# A nanobody against the loops of a DUF2141 domain-containing protein

The surface to be covered on this target, a DUF2141 domain-containing protein from Sphingomonadaceae, consists mostly of loops, with small contributions from strand and helix. It presents a mixture of aromatic, aliphatic, polar and charged side chains. The binder is a nanobody (VHH), whose framework carries three variable loops, CDR1, CDR2 and CDR3.

Target sequence: MIPLALVAITALHAVPQRDLGKAEGACRPSETGPAFMVQVDGLKDRSGLLKLEVYPSTDADFLDDDTHLVEKGLVFRRVEVSPAMTGPVRICVRVPSPGRYAISLLHDRNGDHRFNISIDGIGFASNPKLGWSKPKASNSSAIATSGITPTVIVINYRHGLSMRPDRP

Starting nanobody: QVQLVESGGGLVQPGGSLRLSCAASGFTLSDYNTYWVRQAPGKGPEWLSHMDDDNGDTKYTDSVKGRFTISRDNAKNTLYLQMNSLKPDDTAVYYCVAFRLGNGFKTYWGQGTQVTVSS

The two are predicted to dock like this:
């Protein structure tokens, strides 16, 4: 006979974490990893918010709906910060284990929590050249070690009908 | 069921005009970035025009700027491309594309409509 308390504990363990990104994404003080330390280059300005997201490194899951990923028990992390007003801009994000992850970075310049292609910026790990198709996960990924892995993401902005970095 | 359906293509003489329509169903078009793209036989796709999902701002490639106008009727959930001063080089299949990145990546393409400009 299984007691009611054991059934309740089992049911709670089966419930997916709906917001794994915020609480579990940001690095802790004295973080040892596994994590990425993402340096953000090519910012047009220091307005608004930076939203960094970590996905599985498969085309099926990369840039998928966060609720959908969480319900499937797949990795997803989100860190959202204001850019530093001066100096280097870095974002630290924890990952569950060493391995390959796809990473996106949104510069939400007006802070409305939406991607506005005309004013916002976007970048991906490995800095692929952007077209109008969804970038491939294999071209948008970095490999995390057990420690803190540095990587650089250059932000792209709208220029006419293309997305590319602002020039120096 | 999500669908984009282009219409309004056809045969037109050089210097003529056509208006293409792209009716959306299953989603609200104004929540998406929308584009017109054309593909001539044996050539790669050419992205012609964009309408922003937020403020409705528009952009055009140089080859159509001043001749083509993108617009949207939100009540009809329909995107338009007004094409004026048409040239033989404008002969292509024209597609509408709806795109959103944010809480998931979503891109929809229509089936295309043929535009033929010949004297």
């Amino acid at each position: 006979m299984i007691p009611l308390a054991l059934v309740a504990i089992t049911a709670l363990h089966a419930v997916p974490q709906r917001d794994l990104g915020k609480a579990e994404g940001a690095c802790r003080p004295s973080e040892t990893g596994p994590a990425f330390m993402v340096q953000v280059d090519g910012l047009k300005d220091r307005s608004g918010l930076l939203k960094l997201e970590v996905y599985p490194s498969t085309d099926a899951d990369f840039l998928d709906d966060d609720t959908h990923l969480v319900e499937k028990g797949l990795v997803f992390r989100r860190v959202e910060v204001s850019p530093a007003m001066t100096g280097p801009v870095r974002i630290c994000v924890r990952v569950p284990s060493p391995g390959r992850y796809a990473i996106s970075l949104l510069h939400d310049r007006n802070g409305d929590h939406r991607f506005n292609i005309s004013i916002d910026g976007i970048g991906f790990a490995s800095n692929p050249k952007l077209g109008w198709s969804k970038p491939k996960a294999s071209n948008s990924s970095a490999i995390a070690t057990s420690g803190i892995t540095p990587t650089v993401i250059v932000i792209n902005y709208r220029h006419g009908l293309s997305m590319r970095p602002d020039r120096p | 069921q999500v669908q984009l359906v282009e219409s309004g293509g056809g045969l037109v003489q050089p210097g003529g005009s056509l208006r293409l329509s792209c009716a959306a169903s299953g989603f609200t078009l104004s929540d998406y970035n929308t584009y017109w793209v054309r593909q001539a036989p044996g050539k790669g796709p050419e992205w012609l025009s964009h309408m922003d999902d937020d403020n409705g701002d528009t952009k055009y490639t140089d080859s159509v700027k001043g001749r083509f106008t993108i617009s949207r009727d939100n009540a009809k959930n329909t995107l338009y491309l007004q094409m004026n001063s048409l040239k033989p080089d404008d002969t292509a299949v024209y597609y509408c594309v709806a795109f959103r990145l944010g809480n998931g990546f979503k891109t929809y393409w229509g089936q295309g409509t043929q535009v033929t400009v010949s004297s």

Every structure and binding outcome here comes from computation rather than experiment. Residues are numbered sequentially along each chain, not by an antibody convention. Each trial makes one or more replacements in the best design so far, called the template, and is compared with it.

## CDR3 and the target loop around Leu63

Trial 1 combines Y32F in CDR1 with G104R and F105W in CDR3. In their presence, predicted binding appears enhanced. The starting nanobody has no reliable placement on the target, but the variant settles into one. Its Arg104 forms a salt bridge with target Asp65. Its Trp105 makes a backbone-to-backbone hydrogen bond with target Leu63 and lies against that residue, Ile122, Phe124, Ser133, Lys134 and Pro135. Binder Phe32 makes no lasting contact.

A broad indole ring beside a complementary charge plausibly anchors the loop, although no replacement can be credited separately. All three enter the template.

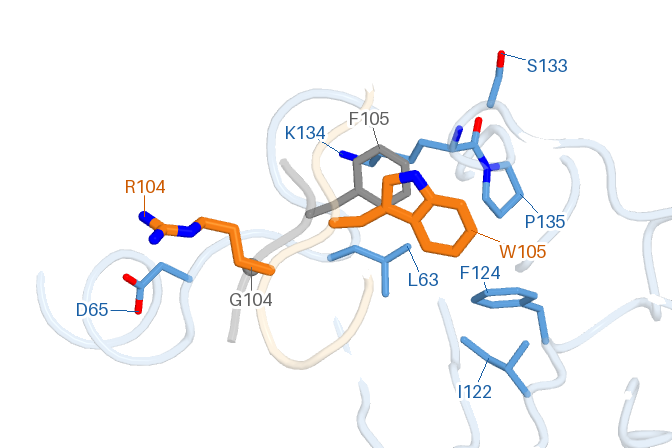
F105W and G104R with target Leu63, Asp65, Ile122, Phe124 and Ser133 to Pro135, showing old side chains in gray, new ones in orange and target residues in blue. Dashes in these pictures mark polar contacts in a single prediction; the text follows the consensus of the predictions, so the two can differ.

Trial 2 makes N103Y in CDR3. After this replacement, the binder is expected to lose affinity relative to the template. Asn103 lightly brushes target Gln17, Tyr55, Leu63 to Asp66 and Arg78, whereas tyrosine rests against Gln17. The small amide may fit this largely polar neighborhood more easily than a bulky ring. Asn103 stays.

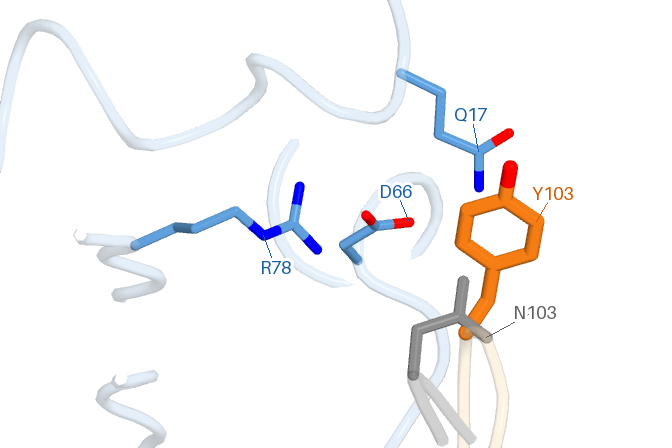
N103Y beside target Gln17, Asp66 and Arg78.

## Around target Arg158 and Phe115

Trial 3 tests K59Y in CDR2, and the predicted verdict is a loss. Lys59 lies against target Arg158 and Gly160, despite sharing the arginine's positive charge. Tyrosine keeps no steady contact, and the hydrogen bond from binder Asp52 to target Ser118 also disappears. Removing an apparent repulsion seems to cost more in fit than it returns, so Lys59 is retained.

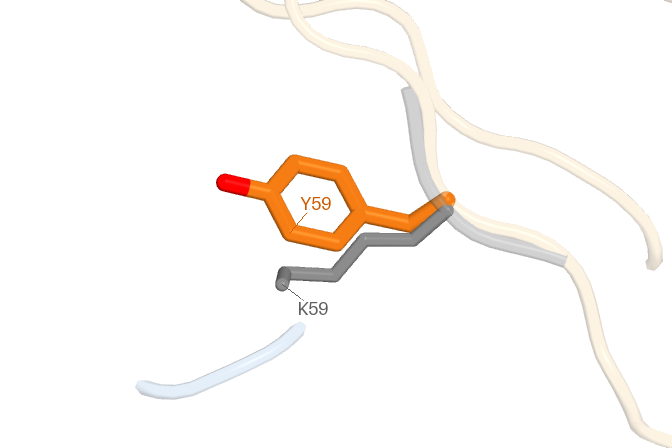
K59Y with the old binder laid onto the new pose and no target residue close enough to be drawn.

Trial 4 makes L101Q in CDR3. The predicted effect is that binding gets much weaker. Leu101 sits against target Phe115, but with glutamine the nanobody can no longer be placed reliably. The two side chains are of similar size, which suggests that leucine's nonpolar character is what suits the phenyl ring. The template is unchanged.

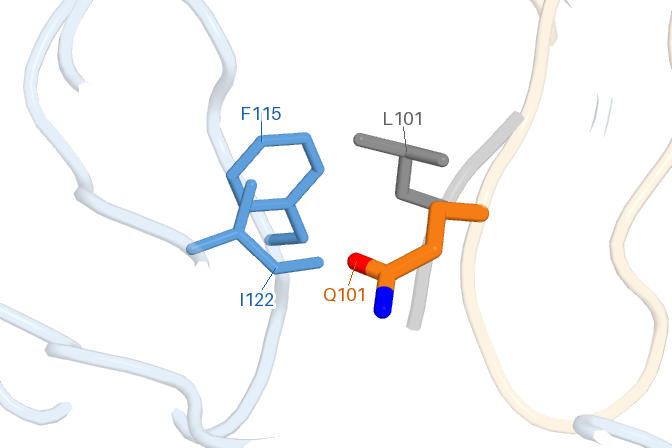
L101Q beside target Phe115 and Ile122.

Trial 5 combines D52E and K59T in CDR2 with T107R in CDR3. With these present, modelled binding appears greatly diminished. In the template, Asp52 forms a hydrogen bond with target Ser118 and a salt bridge with Arg158. Binder Lys59 meets target Arg158 and Gly160, and binder Thr107 grazes the target from Trp132 to Lys134. The variant has no dependable bound arrangement, so the damage cannot be assigned to the longer acid, the shorter side chain at 59 or the bulky arginine. None is kept.

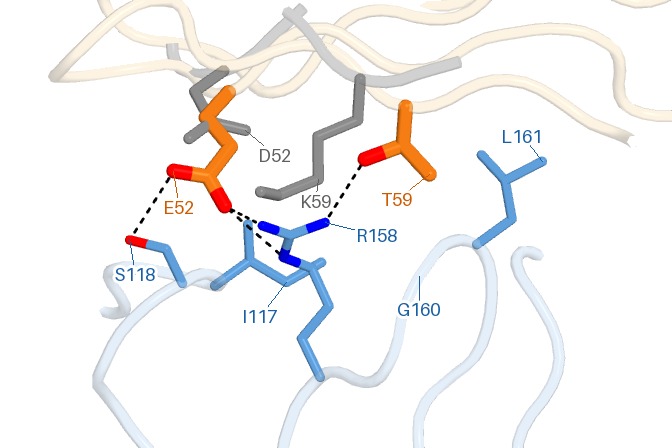
D52E and K59T with target Ile117, Ser118, Arg158, Gly160 and Leu161.

Trial 6 makes L101R in CDR3. After it, the binder is predicted to show a large loss in affinity. The contact between Leu101 and target Phe115 again gives way to an undefined complex. Arginine can stack on aromatic rings, but its length and charge appear poorly suited to this nonpolar spot. Leucine remains.

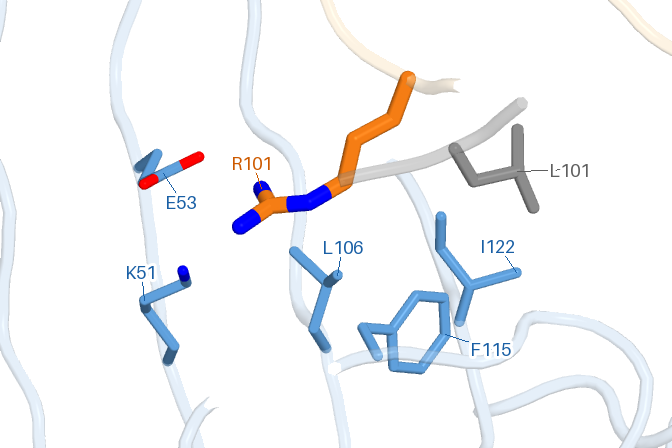
L101R with target Lys51, Glu53, Leu106, Phe115 and Ile122.

## Target Arg114 to Ser118 and the ring of Trp132

Trial 7 tests D54E in CDR2, and the computed verdict is a gain. Asp54 only just reaches target Asn116. Glutamate, one methylene longer, rests against Asn116 and forms a salt bridge with target Arg114. The charge is the same, so added reach is the likely explanation. Glu54 joins the template, although binder Trp105 gives up its contact with target Phe124.

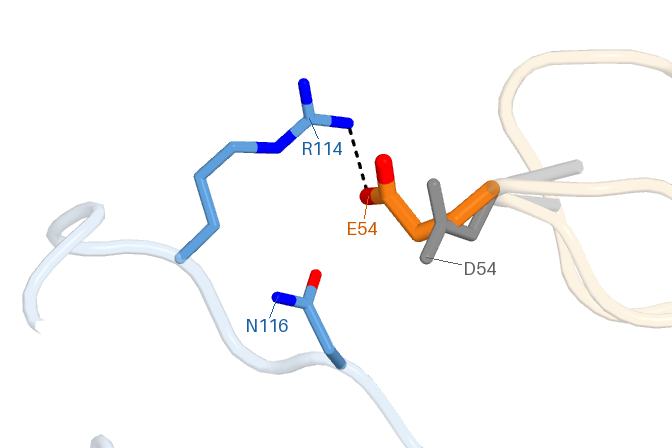
D54E beside target Arg114 and Asn116.

Trial 8 makes Y35F in CDR1. The expected effect is that binding gets stronger. Both rings lie against target Trp132, and they differ only by a hydroxyl group. Removing it may spare the cost of burying a polar group in a nonpolar contact. Elsewhere, binder Glu54 gains a hydrogen bond to target Asn116, which may also contribute. Phe35 is carried forward.

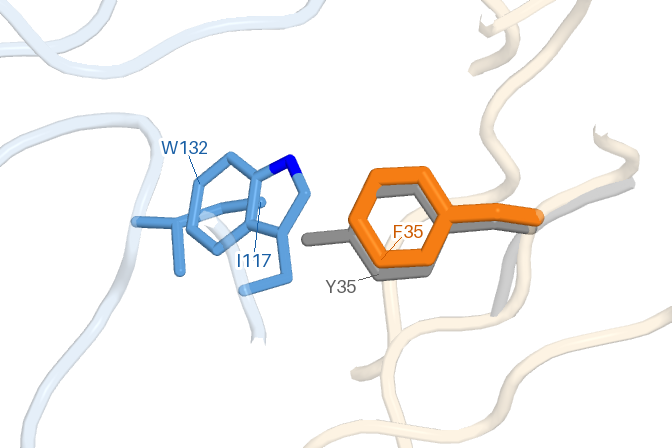
Y35F beside target Ile117 and Trp132.

Trial 9 makes F99Y in CDR3. In its presence, predicted binding appears diminished. Either ring contacts target Phe115, Ile117 and Trp132, so the contacts alone do not explain the result. As at binder position 35, a hydroxyl may be unwelcome among hydrophobic neighbors. Phe99 stays.

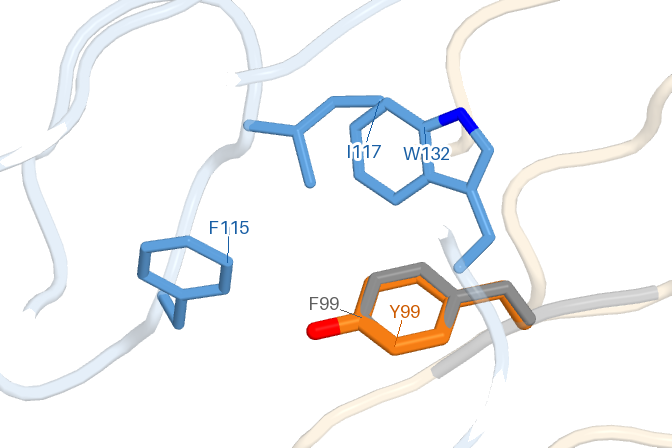
F99Y among target Phe115, Ile117 and Trp132.

Trial 10 changes each CDR, with N33W, E54Q and T107S. After these replacements, affinity is expected to fall far below the template's. Beforehand, binder Asn33 touches target Ile117, and binder Glu54 pairs with target Arg114 and Asn116, despite lying near the like charge of Asp112. Binder Thr107 rests on target Trp132 and Ser133 and hydrogen-bonds to the Trp132 backbone.

The variant finds no convincing placement and is discarded. Added bulk at 33, lost charge at 54 and a missing methyl group at 107 are all possible causes.

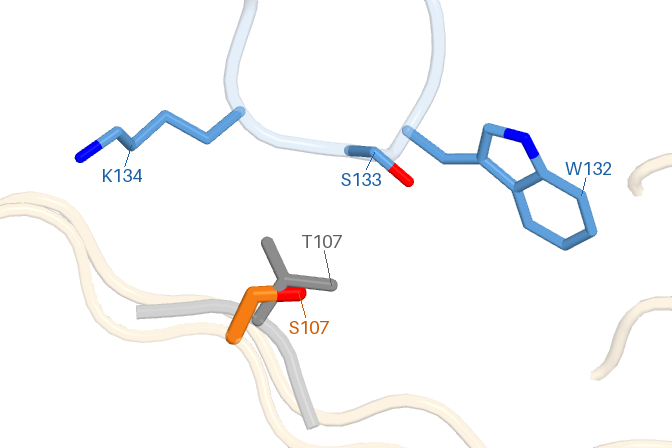
T107S beside target Trp132, Ser133 and Lys134.

Trial 11 tests T34M in CDR1, D52N in CDR2 and K106Y in CDR3, and the predicted verdict is a gain. Binder positions 34 and 106 make no persistent target contact before or after, and Asn52 keeps the hydrogen bond that aspartate makes to target Ser118. These contacts leave the improvement unexplained, although an effect on the binder's own loop shapes is conceivable. The three enter the template together.

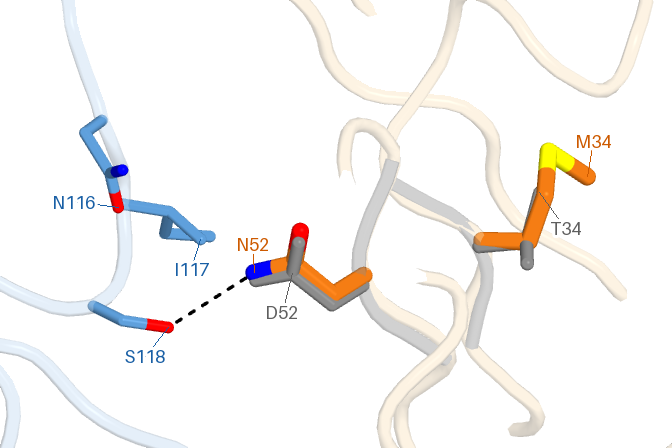
D52N and T34M with target Asn116, Ile117 and Ser118.

## The face opposite target Ile117 and its neighbors

Trial 12 combines N33R in CDR1, H50W in CDR2 and L101F in CDR3. The modelled effect is that binding gets much weaker. Arg33 keeps asparagine's contact with target Ile117 and adds a hydrogen bond to Ser118. Binder Phe101 reaches beyond target Phe115 to Leu63 and Ile122. Binder Trp50 still touches target Arg158 and now meets Leu161, but it lacks histidine's hydrogen bond to Arg158 and contact with Ile117.

Elsewhere, binder Glu54 and Trp105 lose their respective hydrogen bonds to target Asn116 and the Trp132 backbone, and binder Lys59 stops packing against target Arg158 while remaining near its charge. The larger side chains seem to buy new contacts at the expense of established ones. None is retained.

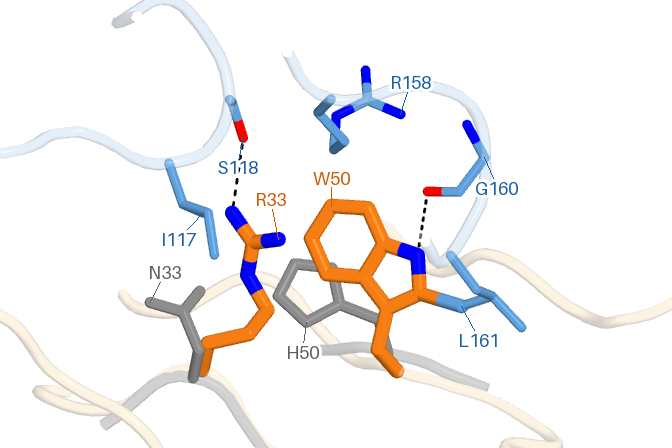
H50W and N33R with target Ile117, Ser118, Arg158, Gly160 and Leu161.

Trial 13 makes N33L in CDR1. With leucine present, predicted binding appears sharply diminished. Leu33 preserves the contact with target Ile117 and adds Trp132. However, binder His50 trades target Ile117 for Leu161, binder Glu54 loses its hydrogen bond to target Asn116, and binder Lys59 no longer rests on target Arg158. Even beside hydrophobic target residues, a more hydrophobic side chain can apparently unsettle its neighbors. Asn33 stays.

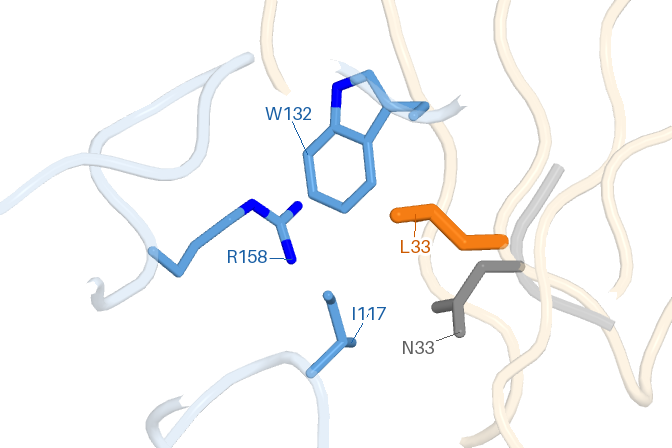
N33L with target Ile117, Trp132 and Arg158.

Trial 14 combines F35E in CDR1, H50E in CDR2 and R104L in CDR3. After these changes, the binder is predicted to suffer a large loss in affinity. In the template, Phe35 meets target Trp132, His50 meets target Ile117 and Arg158, and Arg104 now forms its salt bridge with target Asp64. The variant has no reliable placement and is set aside. It puts two acids beside nonpolar groups and removes a charge pair, and any of these changes could be responsible.

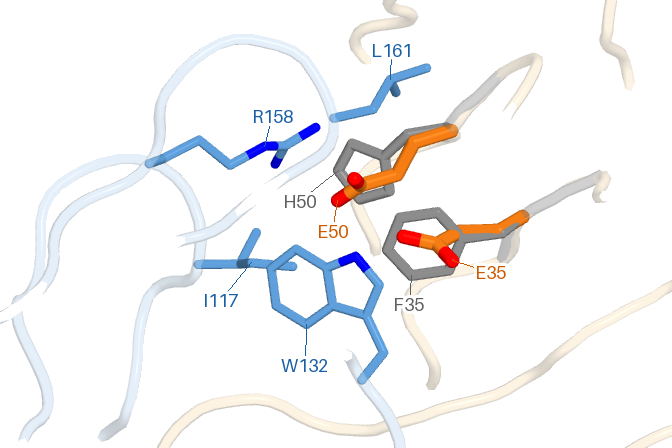
H50E and F35E, with the variant laid onto the earlier design's pose, beside target Ile117, Trp132, Arg158 and Leu161.

Trial 15 tests F35M in CDR1, and the computed verdict is a large loss. Methionine still touches target Trp132, but binder Trp105 loses both its packing and its hydrogen bond to that residue, and binder His50 leaves target Ile117. New contacts from binder Glu54 and Lys59 to target Asn116 and Gly160, respectively, do not compensate. A flat, rigid ring may organize this region in a way that a flexible chain cannot. Phe35 remains.

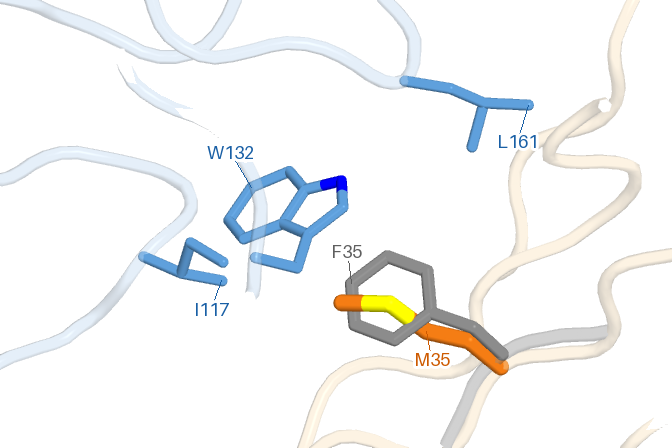
F35M with target Ile117, Trp132 and Leu161.

Trial 16 restores three starting residues through F35Y in CDR1 and N52D and E54D in CDR2. The expected effect is that binding gets much weaker. Tyr35 loses target Trp132 and merely grazes Ile117. Binder Asp52 still bonds to target Ser118, but Asp54 lacks glutamate's salt bridge to target Arg114 and hydrogen bond to Asn116.

Binder His50 also parts from target Ile117, while binder Phe99 loses its packing on target Trp132 and binder Trp105 its hydrogen bond there. The result agrees with trials 7 and 8, though it cannot separate the three reversals. The template stands.

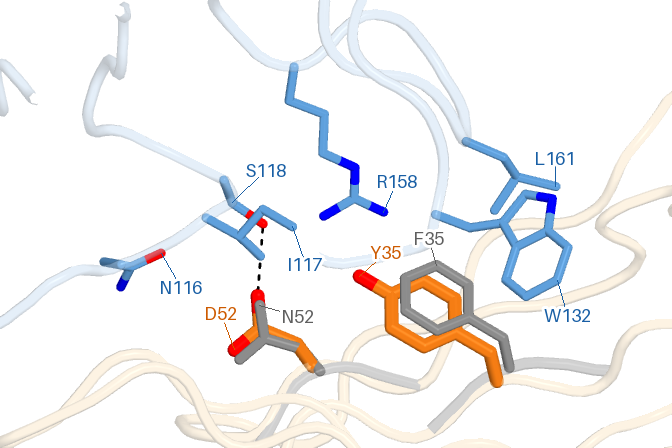
N52D and F35Y with target Asn116, Ile117, Ser118, Trp132, Arg158 and Leu161.

Trial 17 makes L101S in CDR3. In its presence, modelled binding appears greatly diminished. Serine, like leucine, touches target Phe115, but binder Trp105 gives up packing on target Trp132 for Phe115 and Phe124. The indole may be shifting toward space left by the small polar residue. As with glutamine and arginine, the loss suggests a need for nonpolar bulk, and Leu101 is kept.

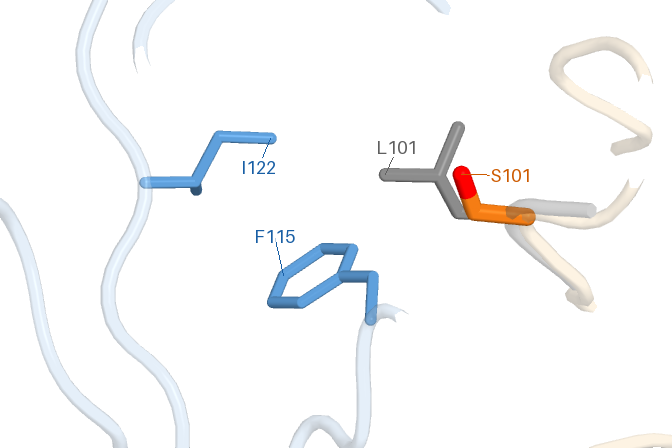
L101S beside target Phe115 and Ile122.

## The whole interface

The best design is the template established in trial 11. It carries Y32F, T34M, Y35F, D52N, D54E, G104R, F105W and K106Y, has a confidently modelled interface, and is predicted to bind far better than the starting nanobody.

Final sequence: QVQLVESGGGLVQPGGSLRLSCAASGFTLSDFNMFWVRQAPGKGPEWLSHMNDENGDTKYTDSVKGRFTISRDNAKNTLYLQMNSLKPDDTAVYYCVAFRLGNRWYTYWGQGTQVTVSS

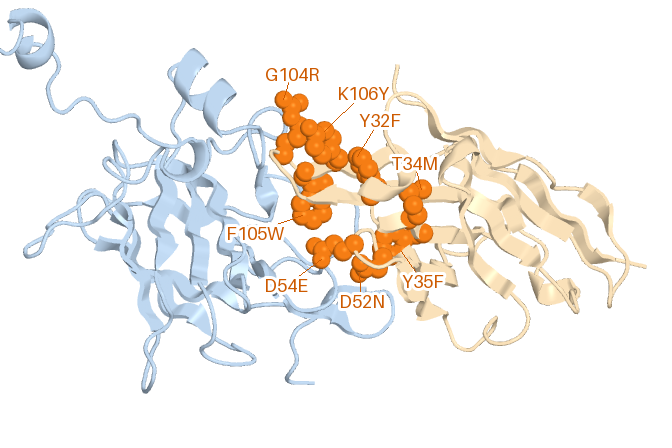
The final complex, with the target in pale blue, the binder in pale orange and side chains that differ from the start as orange spheres.

The predictions favor a largely nonpolar center over target Phe115, Ile117 and Trp132. The binder supplies it with phenylalanine at 35 and 99, leucine at 101 and the framework residue Trp47, which meets target Trp132 and Leu161. Binder Trp105 spans target Leu63 and the loop from Trp132 to Pro135, and both it and binder Thr107 hydrogen-bond to the Trp132 backbone.

Around this center, the favored design uses polar side chains of suitable reach. Glutamate at 54 engages target Arg114 and Asn116, arginine at 104 pairs with target Asp64, and asparagine at 52 bonds to target Ser118. Binder Asn33 and His50 cover target Ile117, while binder His50 and Lys59 meet target Arg158. Support for positions 47, 50, 52, 104, 105 and 107 is less direct, since none is varied alone.

The predictions disfavor ring hydroxyls at binder positions 35 and 99, methionine at 35, polar or charged residues at 101, leucine at 33, the shorter acid at 54, and tyrosine at 59 or 103. More generally, they favor preserving the fit of neighboring residues over adding contacts at a single position.